# A nanobody against a DUF2750 domain-containing protein

The surface covered by this nanobody, on a DUF2750 domain-containing protein from Exiguobacterium, had two neighbouring parts. One was a helical region in which hydrophobic side chains lay among aspartates. The other was a loop with exposed backbone, next to residues from strands.

Target sequence: MFINKEQSAEQAELFLETVLETGAVYGLSKFEQSGWTNCPSNQEESDVLLFFSSKSAAKALQTKEWADYHLIRLDLDLFMDGWLPNMIDDGLYCGLDWGPELVGLELDPENVLADLEGSHDSGAS

Starting nanobody sequence: EVQLVESGGGLVQTGDSLRLSCAASGSDISNYRMAWFRQAPGKQRELVARVNSKGDTHYADFAKVRFTISRDTAKQTVYLQMSSLRPEDTAVYYCAVFRRYSLYWGQGTQVTVSS

Modelled complex:
């Protein structure tokens, strides 16, 4: 399956808008406190951690090898102040609202954090 | 797997100092990133301080002067030294440790600062 880069960028932007409005980020984790869903990066020797803007988006990946994973809700402040800085330190990437095909932009958490801190000002570039 | 237990909270007066401790068990936390968060009633949980595996620290603005995060790897313990406490510091304080795909929390310790 081919995903257009423009569609992937729009998907990431919609994620950011949604979580800023709702104050919540979702994901799947093998255990309640460990084993956050991840996959190998296509670009670098590292991993991509998966985050979702809604419960339904996260549940769509709750199949096959992830069928028994826990659905986890993060407050947006925890995502911004805990997860993203930790991922920056570890050189990990973000996959935002990827579908079950596991194809999408592999985003730098430093840029995601900056966008969340600044993207609230709609119209800014 | 890591288990965290906070201690050192309590009822204190404005201007007092407290040292919070977070004891880890189950795994060696030398390579983990560590943080303290706090949550006051009716507010969202907020970062107080964090330290990465290289020892680099970061503090929230309200904590920069008055609080110090540190760790003792030999004791598997992370600390938050709080000075010049104020009523607005009243909150449940949570220890957190991070590694790659994992975030572990303690149950929290209550700090109450009276005037």
């Amino acid at each position: 399956m081919f995903i257009n880069k423009e569609q992937s960028a729009e998907q990431a932007e919609l994620f950011l808008e949604t979580v800023l409005e709702t104050g919540a980020v979702y994901g799947l984790s093998k255990f309640e406190q460990s084993g956050w869903t991840n996959c190998p990066s296509n670009q670098e020797e590292s991993d991509v951690l998966l985050f979702f803007s809604s419960k339904s988006a996260a549940k769509a990946l709750q199949t096959k090898e992830w069928a028994d994973y826990h659905l986890i809700r993060l407050d947006l402040d925890l995502f911004m102040d805990g997860w993203l800085p930790n991922m920056i330190d570890d050189g990990l990437y973000c996959g935002l609202d990827w579908g079950p095909e596991l194809v999408g932009l592999e985003l730098d958490p430093e840029n995601v954090l900056a966008d969340l801190e600044g993207s609230h000002d709609s119209g800014a570039s | 797997e890591v288990q965290l237990v906070e201690s050192g909270g309590g009822l204190v007066q404005t201007g007092d100092s407290l040292r919070l401790s977070c004891a880890a068990s189950g795994s060696d936390i030398s390579n983990y990133r560590m943080a303290w968060f706090r949550q006051a009633p009716g507010k969202q949980r907020e970062l107080v301080a964090r330290v990465n595996s290289k020892g680099d620290t970061h503090y929230a603005d309200f904590a920069k002067v008055r609080f110090t995060i540190s760790r003792d790897t030999a004791k598997q313990t992370v600390y938050l030294q709080m000075s010049s406490l104020r009523p607005e510091d009243t909150a449940v304080y949570y220890c957190a440790v991070f590694r790659r795909y994992s975030l572990y929390w303690g149950q929290g310790t209550q700090v109450t600062v009276s005037s």

Residues are numbered sequentially along each chain, with no antibody numbering scheme. All structures here were predicted, and every outcome came from scoring the modelled interface rather than from measurement.

In the starting model, the binder's CDR3 ran along the target loop from Gln33 to Trp36 and also reached the helical region at Trp83 and Asn86. Binder framework residues Phe37, Leu47 and Trp105 covered target Leu78 and Asp81, while Arg50 in CDR2 rested on target Pro85. Each variant was made from the best design so far, initially the starting nanobody.

## 1. R33L, H58K and R99Q

The first variant changed a residue in each CDR of the binder. Arg33 in CDR1 had formed a salt bridge with target Asp90, His58 in CDR2 had no stable contact, and Arg99 in CDR3 had only grazed target Asn86 and Asp90.

The variant was inferior to the starting design by the score. It could not be placed on the target with confidence, so no new contacts could be assigned. Removing positive charge beside an acidic patch was a plausible cause, although the mutations could not be judged separately.

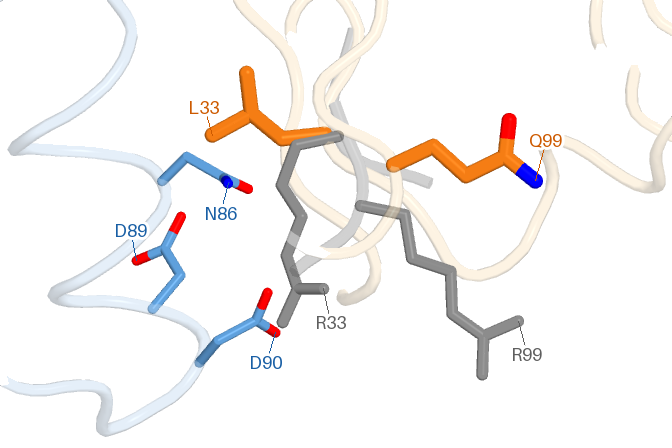
R33L and R99Q are laid onto the earlier design's pose near target Asn86, Asp89 and Asp90, with old side chains in gray, new ones in orange and target residues in blue. Throughout, dashed lines are the polar contacts of just the one model drawn; the text follows the consensus of the predictions, so the two can differ.

## 2. R100V

Arg100 in CDR3, here replaced by valine, had made a salt bridge with target Asp47 and lain against Leu92. Its backbone had also hydrogen-bonded to target Asp90.

The modelled interface deteriorated, and no reliable pose emerged. Valine is short and uncharged, so it cannot replace the salt bridge. This single mutation suggested that the site favored the reach and positive charge of arginine.

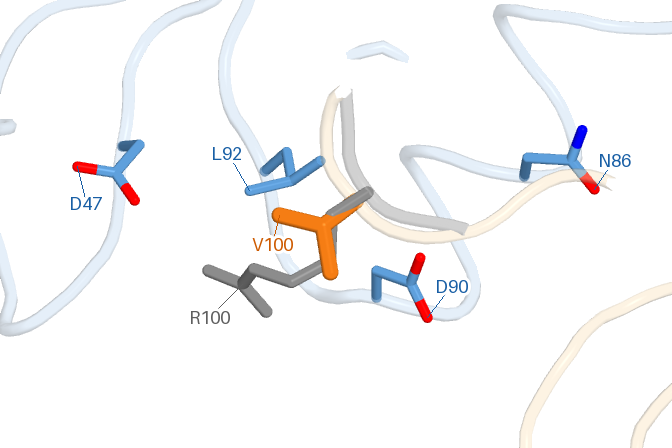
R100V is shown with target Asp47, Asn86, Asp90 and Leu92.

## 3. R33Y, Y101G and S102A

This variant replaced binder Arg33, the partner of target Asp90, together with two CDR3 residues. Tyr101 had paired its backbone with that of target Gly35 and Trp36, packed against those residues and Asn38, Asp47 and Leu49, and hydrogen-bonded to Asp47. Ser102 had rested on target Ser34.

By the score, the variant was about level with the starting design, which was retained. The nanobody sat differently, however. Tyr33 now lay against target Leu78, Gly82 and Trp83 and hydrogen-bonded to Trp83, while Gly101 and Ala102 made only glancing contact.

Elsewhere, binder Arg45 reached target Phe31, Arg50 met Leu78, and His58 hydrogen-bonded to Asp75. Binder Phe37, Leu47 and Phe98 lost their respective contacts with Leu78, Asp81 and Gly82. The gains probably offset the losses, so the level result did not show that the ring at 101 was dispensable in the original pose.

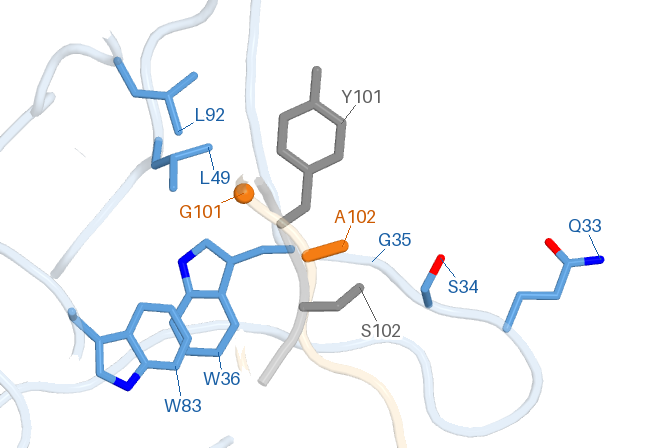
Y101G and S102A are shown with target Gln33 to Trp36, Leu49, Trp83 and Leu92.

## 4. R99D

This mutation reversed the charge at CDR3 position 99, where arginine had lightly brushed target Asn86 and Asp90.

The result was inferior by the score, with no dependable placement on the target. A carboxylate near target Asp90 may have been repelled. Charges act over a distance, so even a residue with little direct contact can matter.

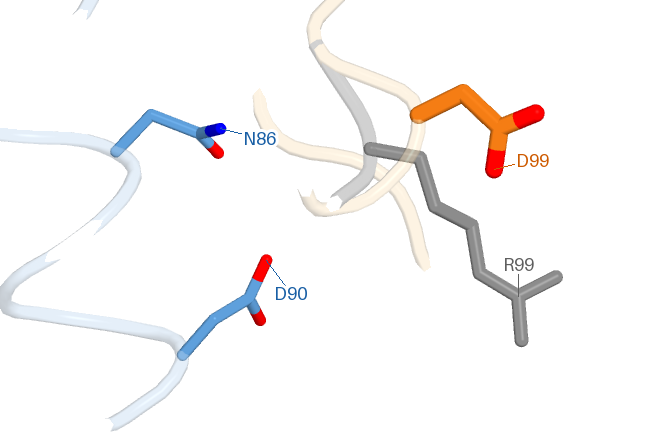
R99D is laid onto the earlier design's pose beside target Asn86 and Asp90.

## 5. R50E, S102Y and Y104L

Before these mutations, binder Arg50 in CDR2 had leaned on target Pro85, and both Ser102 and Tyr104 in CDR3 had contacted target Ser34.

Relative to the starting design, the modelled interface deteriorated, and the pose became uncertain. Glutamate brought negative charge toward an acidic helical region, and tyrosine may have been too large for position 102. Either could have contributed, as could the loss of the ring at 104.

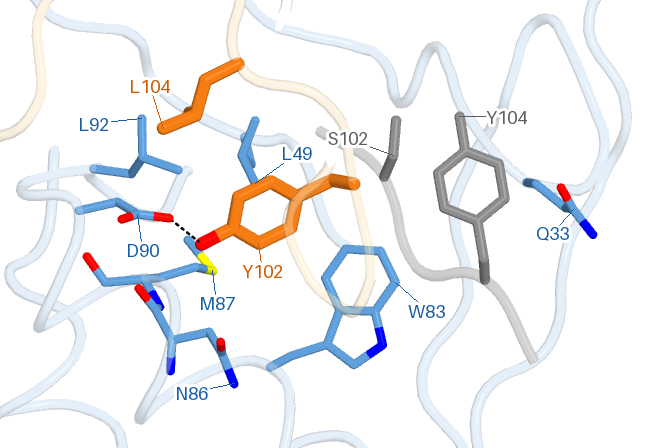
S102Y and Y104L are shown with target residues including Gln33, Leu49, Trp83 and Asn86.

## 6. N52H, F98E and Y101K

Binder Asn52 in CDR2 had just reached target Asp89. In CDR3, Phe98 had covered target Gly82, Trp83 and Asn86, and Tyr101 had occupied the site formed by Gly35, Trp36, Asn38, Asp47 and Leu49.

This variant was far inferior by the score and gave no trustworthy pose. Both aromatic residues had been exchanged for charged ones, which are costly to shield from water. That seemed a likelier cause than the peripheral mutation at 52, although this variant could not separate them.

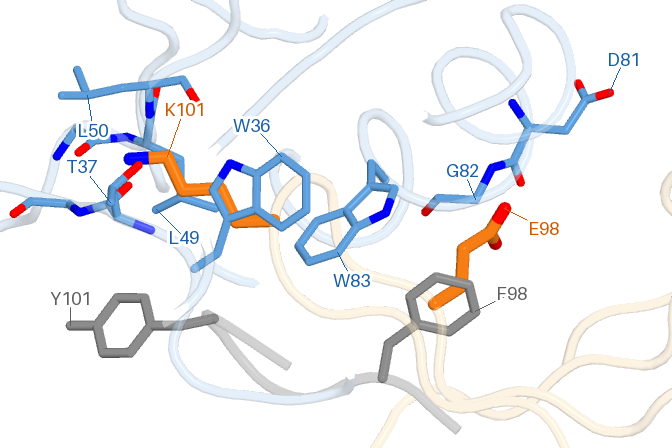
Y101K and F98E are laid onto the earlier design's pose among target residues including Trp36, Asn38, Leu49, Gly82 and Trp83.

## 7. R99N, R100Y and L103D

All three mutations fell in CDR3. Arg99 had skimmed target Asn86 and Asp90, and Arg100 had formed the salt bridge with Asp47. Leu103 had packed against target Leu78 and Trp83 while its backbone bonded to that of Gln33.

The modelled interface deteriorated, leaving the new contacts undefined. Losing Arg100 had already been unfavorable in variant 2, and aspartate at 103 would be a poor match for hydrophobic neighbours. The effect of each mutation remained unresolved.

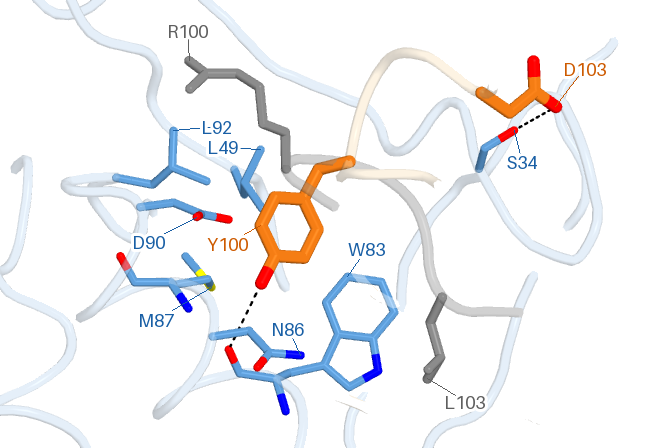
R100Y and L103D are shown with target residues including Ser34, Trp83, Asp90 and Leu92.

## 8. R99P

Here proline alone replaced binder Arg99, at the fringe of target Asn86 and Asp90.

The score placed this variant as inferior to the starting design, and its pose was unreliable. Proline restricts the backbone and lacks an amide hydrogen, so it may have distorted CDR3 between the contact residues Phe98 and Arg100.

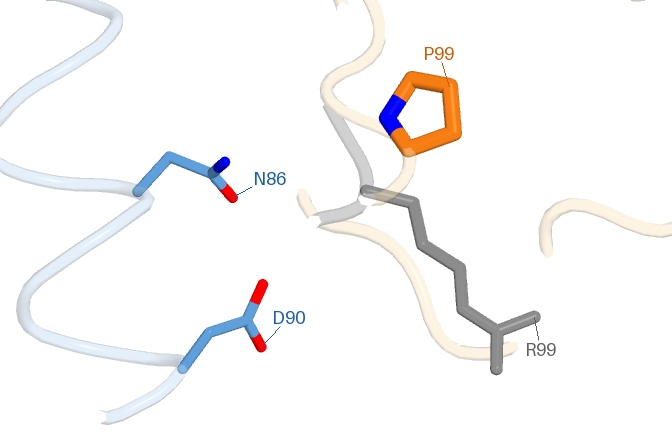
R99P is laid onto the earlier design's pose next to target Asn86 and Asp90.

## 9. M34A, R99N and Y101F

Binder Met34 in CDR1 had made no consistent target contact, and Arg99 only marginal ones. Tyr101 had combined backbone pairing and packing with a hydrogen bond to target Asp47.

The modelled interface improved greatly, and this became the best design so far, with all three mutations carried forward. Asn99 made a hydrogen bond involving the backbone with target Asn86. Phe101 kept the backbone pairing with target Gly35 and Trp36 and packed against Gly35, Asn38, Asp47 and Leu49. The hydrogen bond from 101 to Asp47 disappeared, as did the backbone bond from binder Arg100 to Asp90.

The tyrosine hydroxyl and the charge at 99 were therefore unnecessary in this setting. The gain might have come from the new bond, a better seated ring or an indirect effect of Ala34, since none was tested alone.

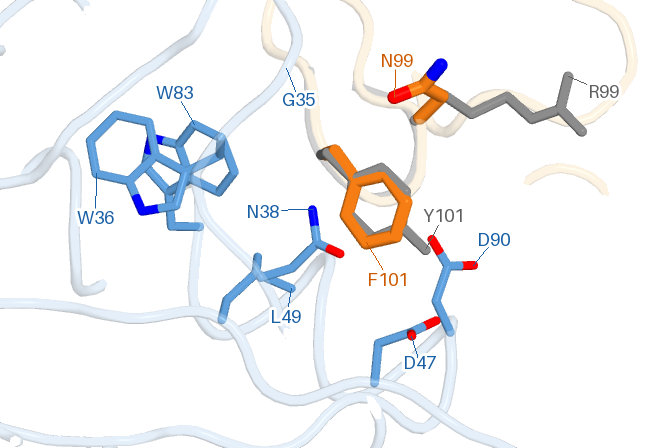
Y101F and R99N are shown with target Gly35, Trp36, Asn38, Asp47, Leu49, Trp83 and Asp90.

## 10. S102L

Leucine replaced binder Ser102, which in the best design so far touched target Ser34 and hydrogen-bonded to the backbone of Gly35.

The variant proved far inferior by the score, and the prediction settled on no clear pose. Leucine has no hydroxyl and probably crowded the closely paired backbones. A need for a small residue would also fit the result with tyrosine in variant 5 and the level result with alanine in variant 3, though both carried other mutations.

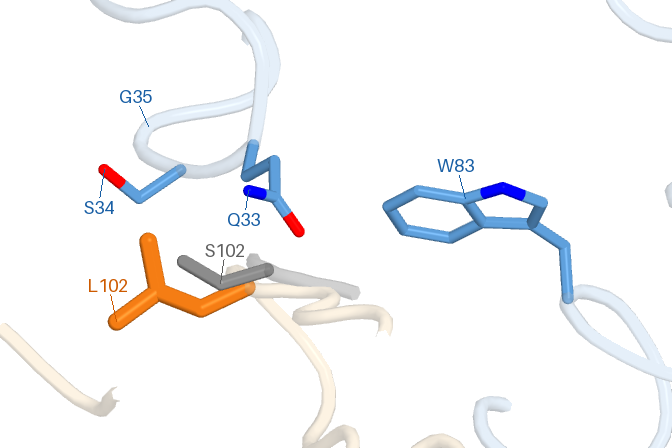
S102L is laid onto the earlier design's pose near target Gln33, Ser34, Gly35 and Trp83.

## 11. D28T

Threonine replaced Asp28, a CDR1 residue with no persistent contact with the target.

This variant was superior by the score, and D28T was carried forward. Thr28 made no lasting contact either, but binder Glu1 gained a hydrogen bond to target Ser34, and binder Ser53 gained hydrogen bonding to Asp89. Contacts at position 28 did not explain the result. Removing a negative charge may have suited the acidic target, or the loops may have settled differently.

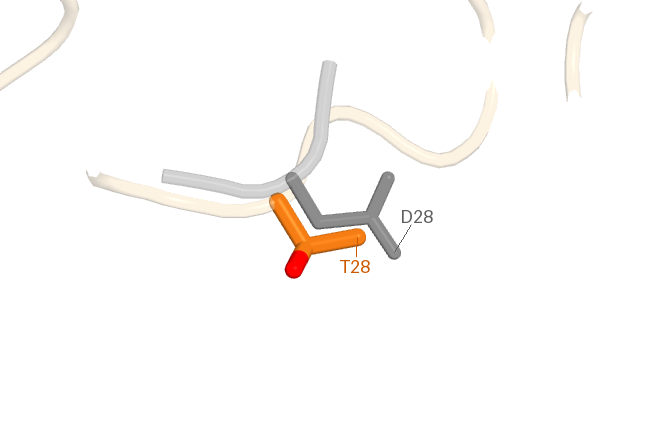
D28T is shown with no target residue close enough to be drawn.

## 12. R33F, F101G and S102A

In the best design so far, binder Arg33 lay against target Asn86 and Asp89 and formed salt bridges with Asp89 and Asp90. Phe101 paired with the backbone of target Gly35 and Trp36 and covered Asn38, Asp47 and Leu49, while Ser102 held Ser34 and Gly35.

With all three replaced, the modelled interface deteriorated sharply. The mutations resembled those of variant 3, but no convincing alternative pose appeared, and the comparison was now with a higher-scoring design. Losing the ring at 101 together with polar contacts at 33 and 102 probably removed too much support.

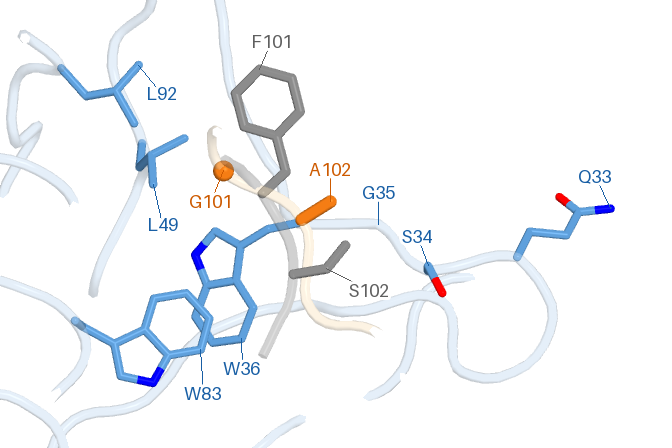
F101G and S102A are shown with target Gln33 to Trp36, Leu49, Trp83 and Leu92.

## 13. F98E

Glutamate was now introduced alone at binder Phe98, which in the best design so far rested against target Asn86.

By the score, the result was far inferior, and its placement was uncertain. The likely reason was that a flat, nonpolar contact had given way to a negative charge facing an already acidic region.

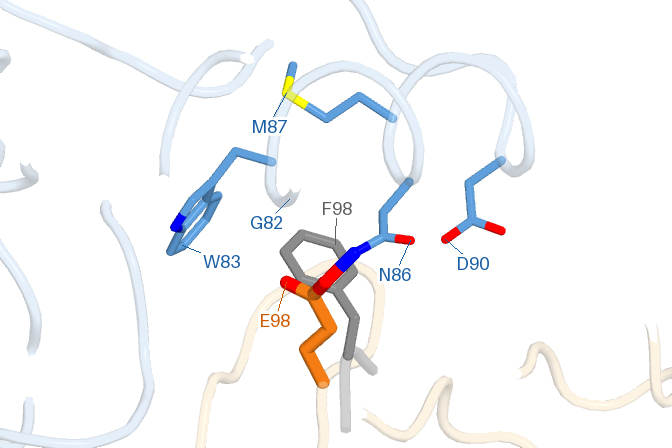
F98E is shown with target Gly82, Trp83, Asn86, Met87 and Asp90.

## 14. F98Y

This mutation added a hydroxyl to the same binder ring, Phe98, beside target Asn86.

The modelled interface deteriorated severely, with no credible pose. An aromatic ring alone was evidently insufficient. The hydroxyl may have lacked room or a hydrogen-bonding partner, and both replacements at 98 were consistent with a snug site that disfavored a polar tip.

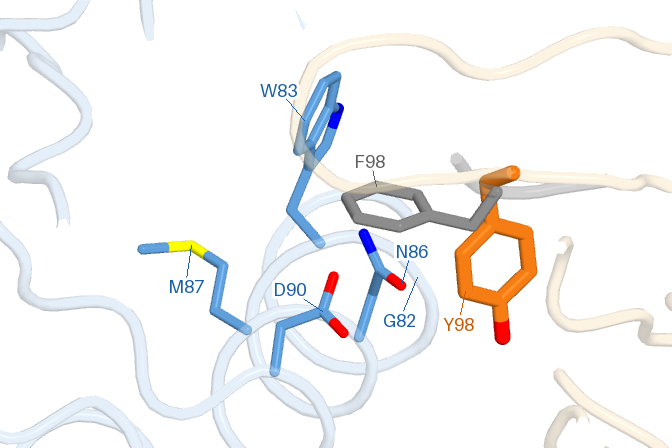
F98Y is shown with target Gly82, Trp83, Asn86, Met87 and Asp90.

## 15. Y104T

Threonine replaced Tyr104 at the end of CDR3, where it had lain against target Ser34.

The variant was inferior to the best design so far by the score. Thr104 only brushed target Gln33, and the hydrogen bond between binder Glu1 and target Ser34 was lost. The shorter side chain apparently could not cover this loop as the ring had.

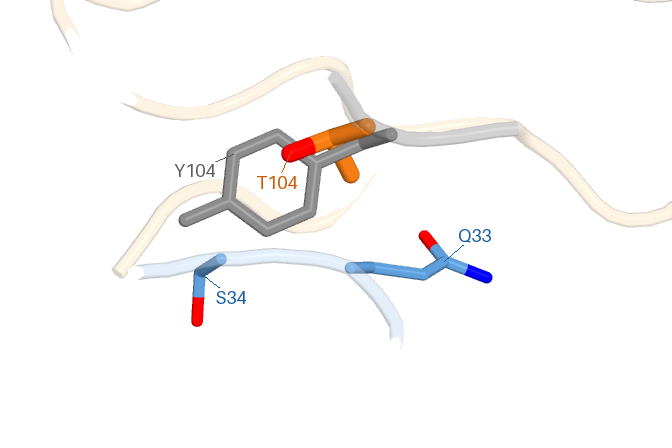
Y104T is shown with target Gln33 and Ser34.

## 16. R33H

Histidine replaced binder Arg33, which had contacted target Asn86 and formed salt bridges with Asp89 and Asp90.

The modelled interface improved, and the mutation was kept. His33 packed against target Asn86, Asp89 and Asp90 and hydrogen-bonded to Asp90. Binder Arg100 gained a hydrogen bond to the backbone of Asp90, while Ser53 lost its bonding to Asp89 and Leu103 its contact with Leu78. A compact polar ring may have fitted this patch better than flexible arginine, even at the cost of the salt bridges.

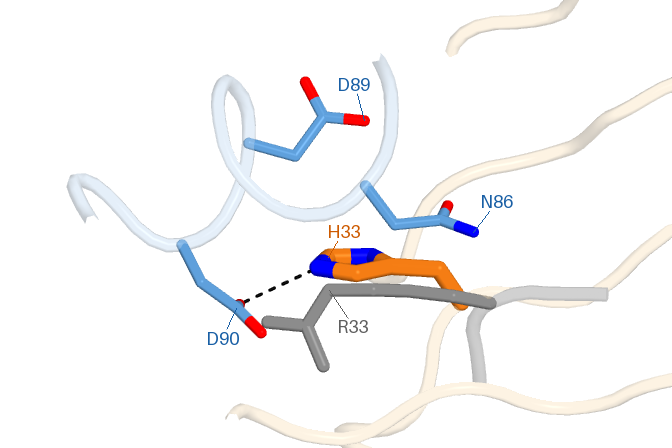
R33H is shown with target Asn86, Asp89 and Asp90.

## The final design and what the predictions favored

The best design overall was variant 16, carrying D28T, R33H, M34A, R99N and Y101F. It was far superior to the start by the score, and its interface was predicted with confidence.

Final sequence: EVQLVESGGGLVQTGDSLRLSCAASGSTISNYHAAWFRQAPGKQRELVARVNSKGDTHYADFAKVRFTISRDTAKQTVYLQMSSLRPEDTAVYYCAVFNRFSLYWGQGTQVTVSS

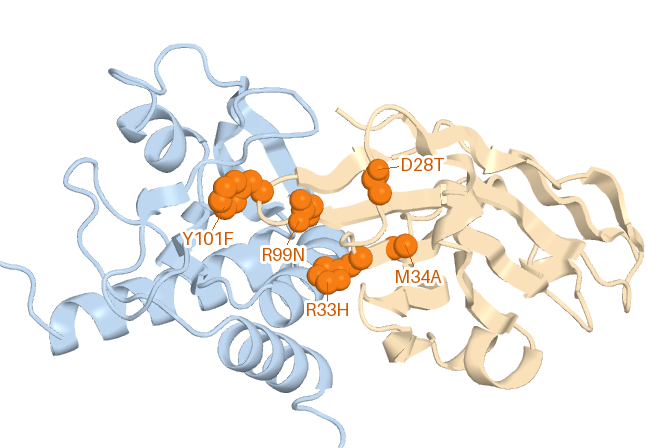
The whole final complex is shown with the target in pale blue, the binder in pale orange and side chains that differ from the start as orange spheres.

The predictions favored an interface carried mainly by CDR3, with the backbone at binder positions 101 and 103 paired to target Gly35, Trp36 and Gln33. They favored phenylalanine at 98 against target Trp83 and Asn86, and arginine at 100 reaching Asp47. The preferred pose also had an aromatic ring at 101 over target Asn38 and Leu49, a small serine at 102 beside Gly35, leucine at 103 on Trp83, and tyrosine at 104 over Gln33 and Ser34.

Near target Asp89 and Asp90, histidine was preferred to arginine at binder position 33, and neutral asparagine was accommodated at 99. Away from the interface, threonine was preferred to aspartate at 28. Binder Phe37, Leu47 and Trp105 covered target Leu78 and Asp81 but were never varied.

The clearest things to avoid, according to the predictions, were acidic residues at 98 or 99, a hydroxyl on the ring at 98, proline at 99, bulk at 102, and short side chains at 100 or 104.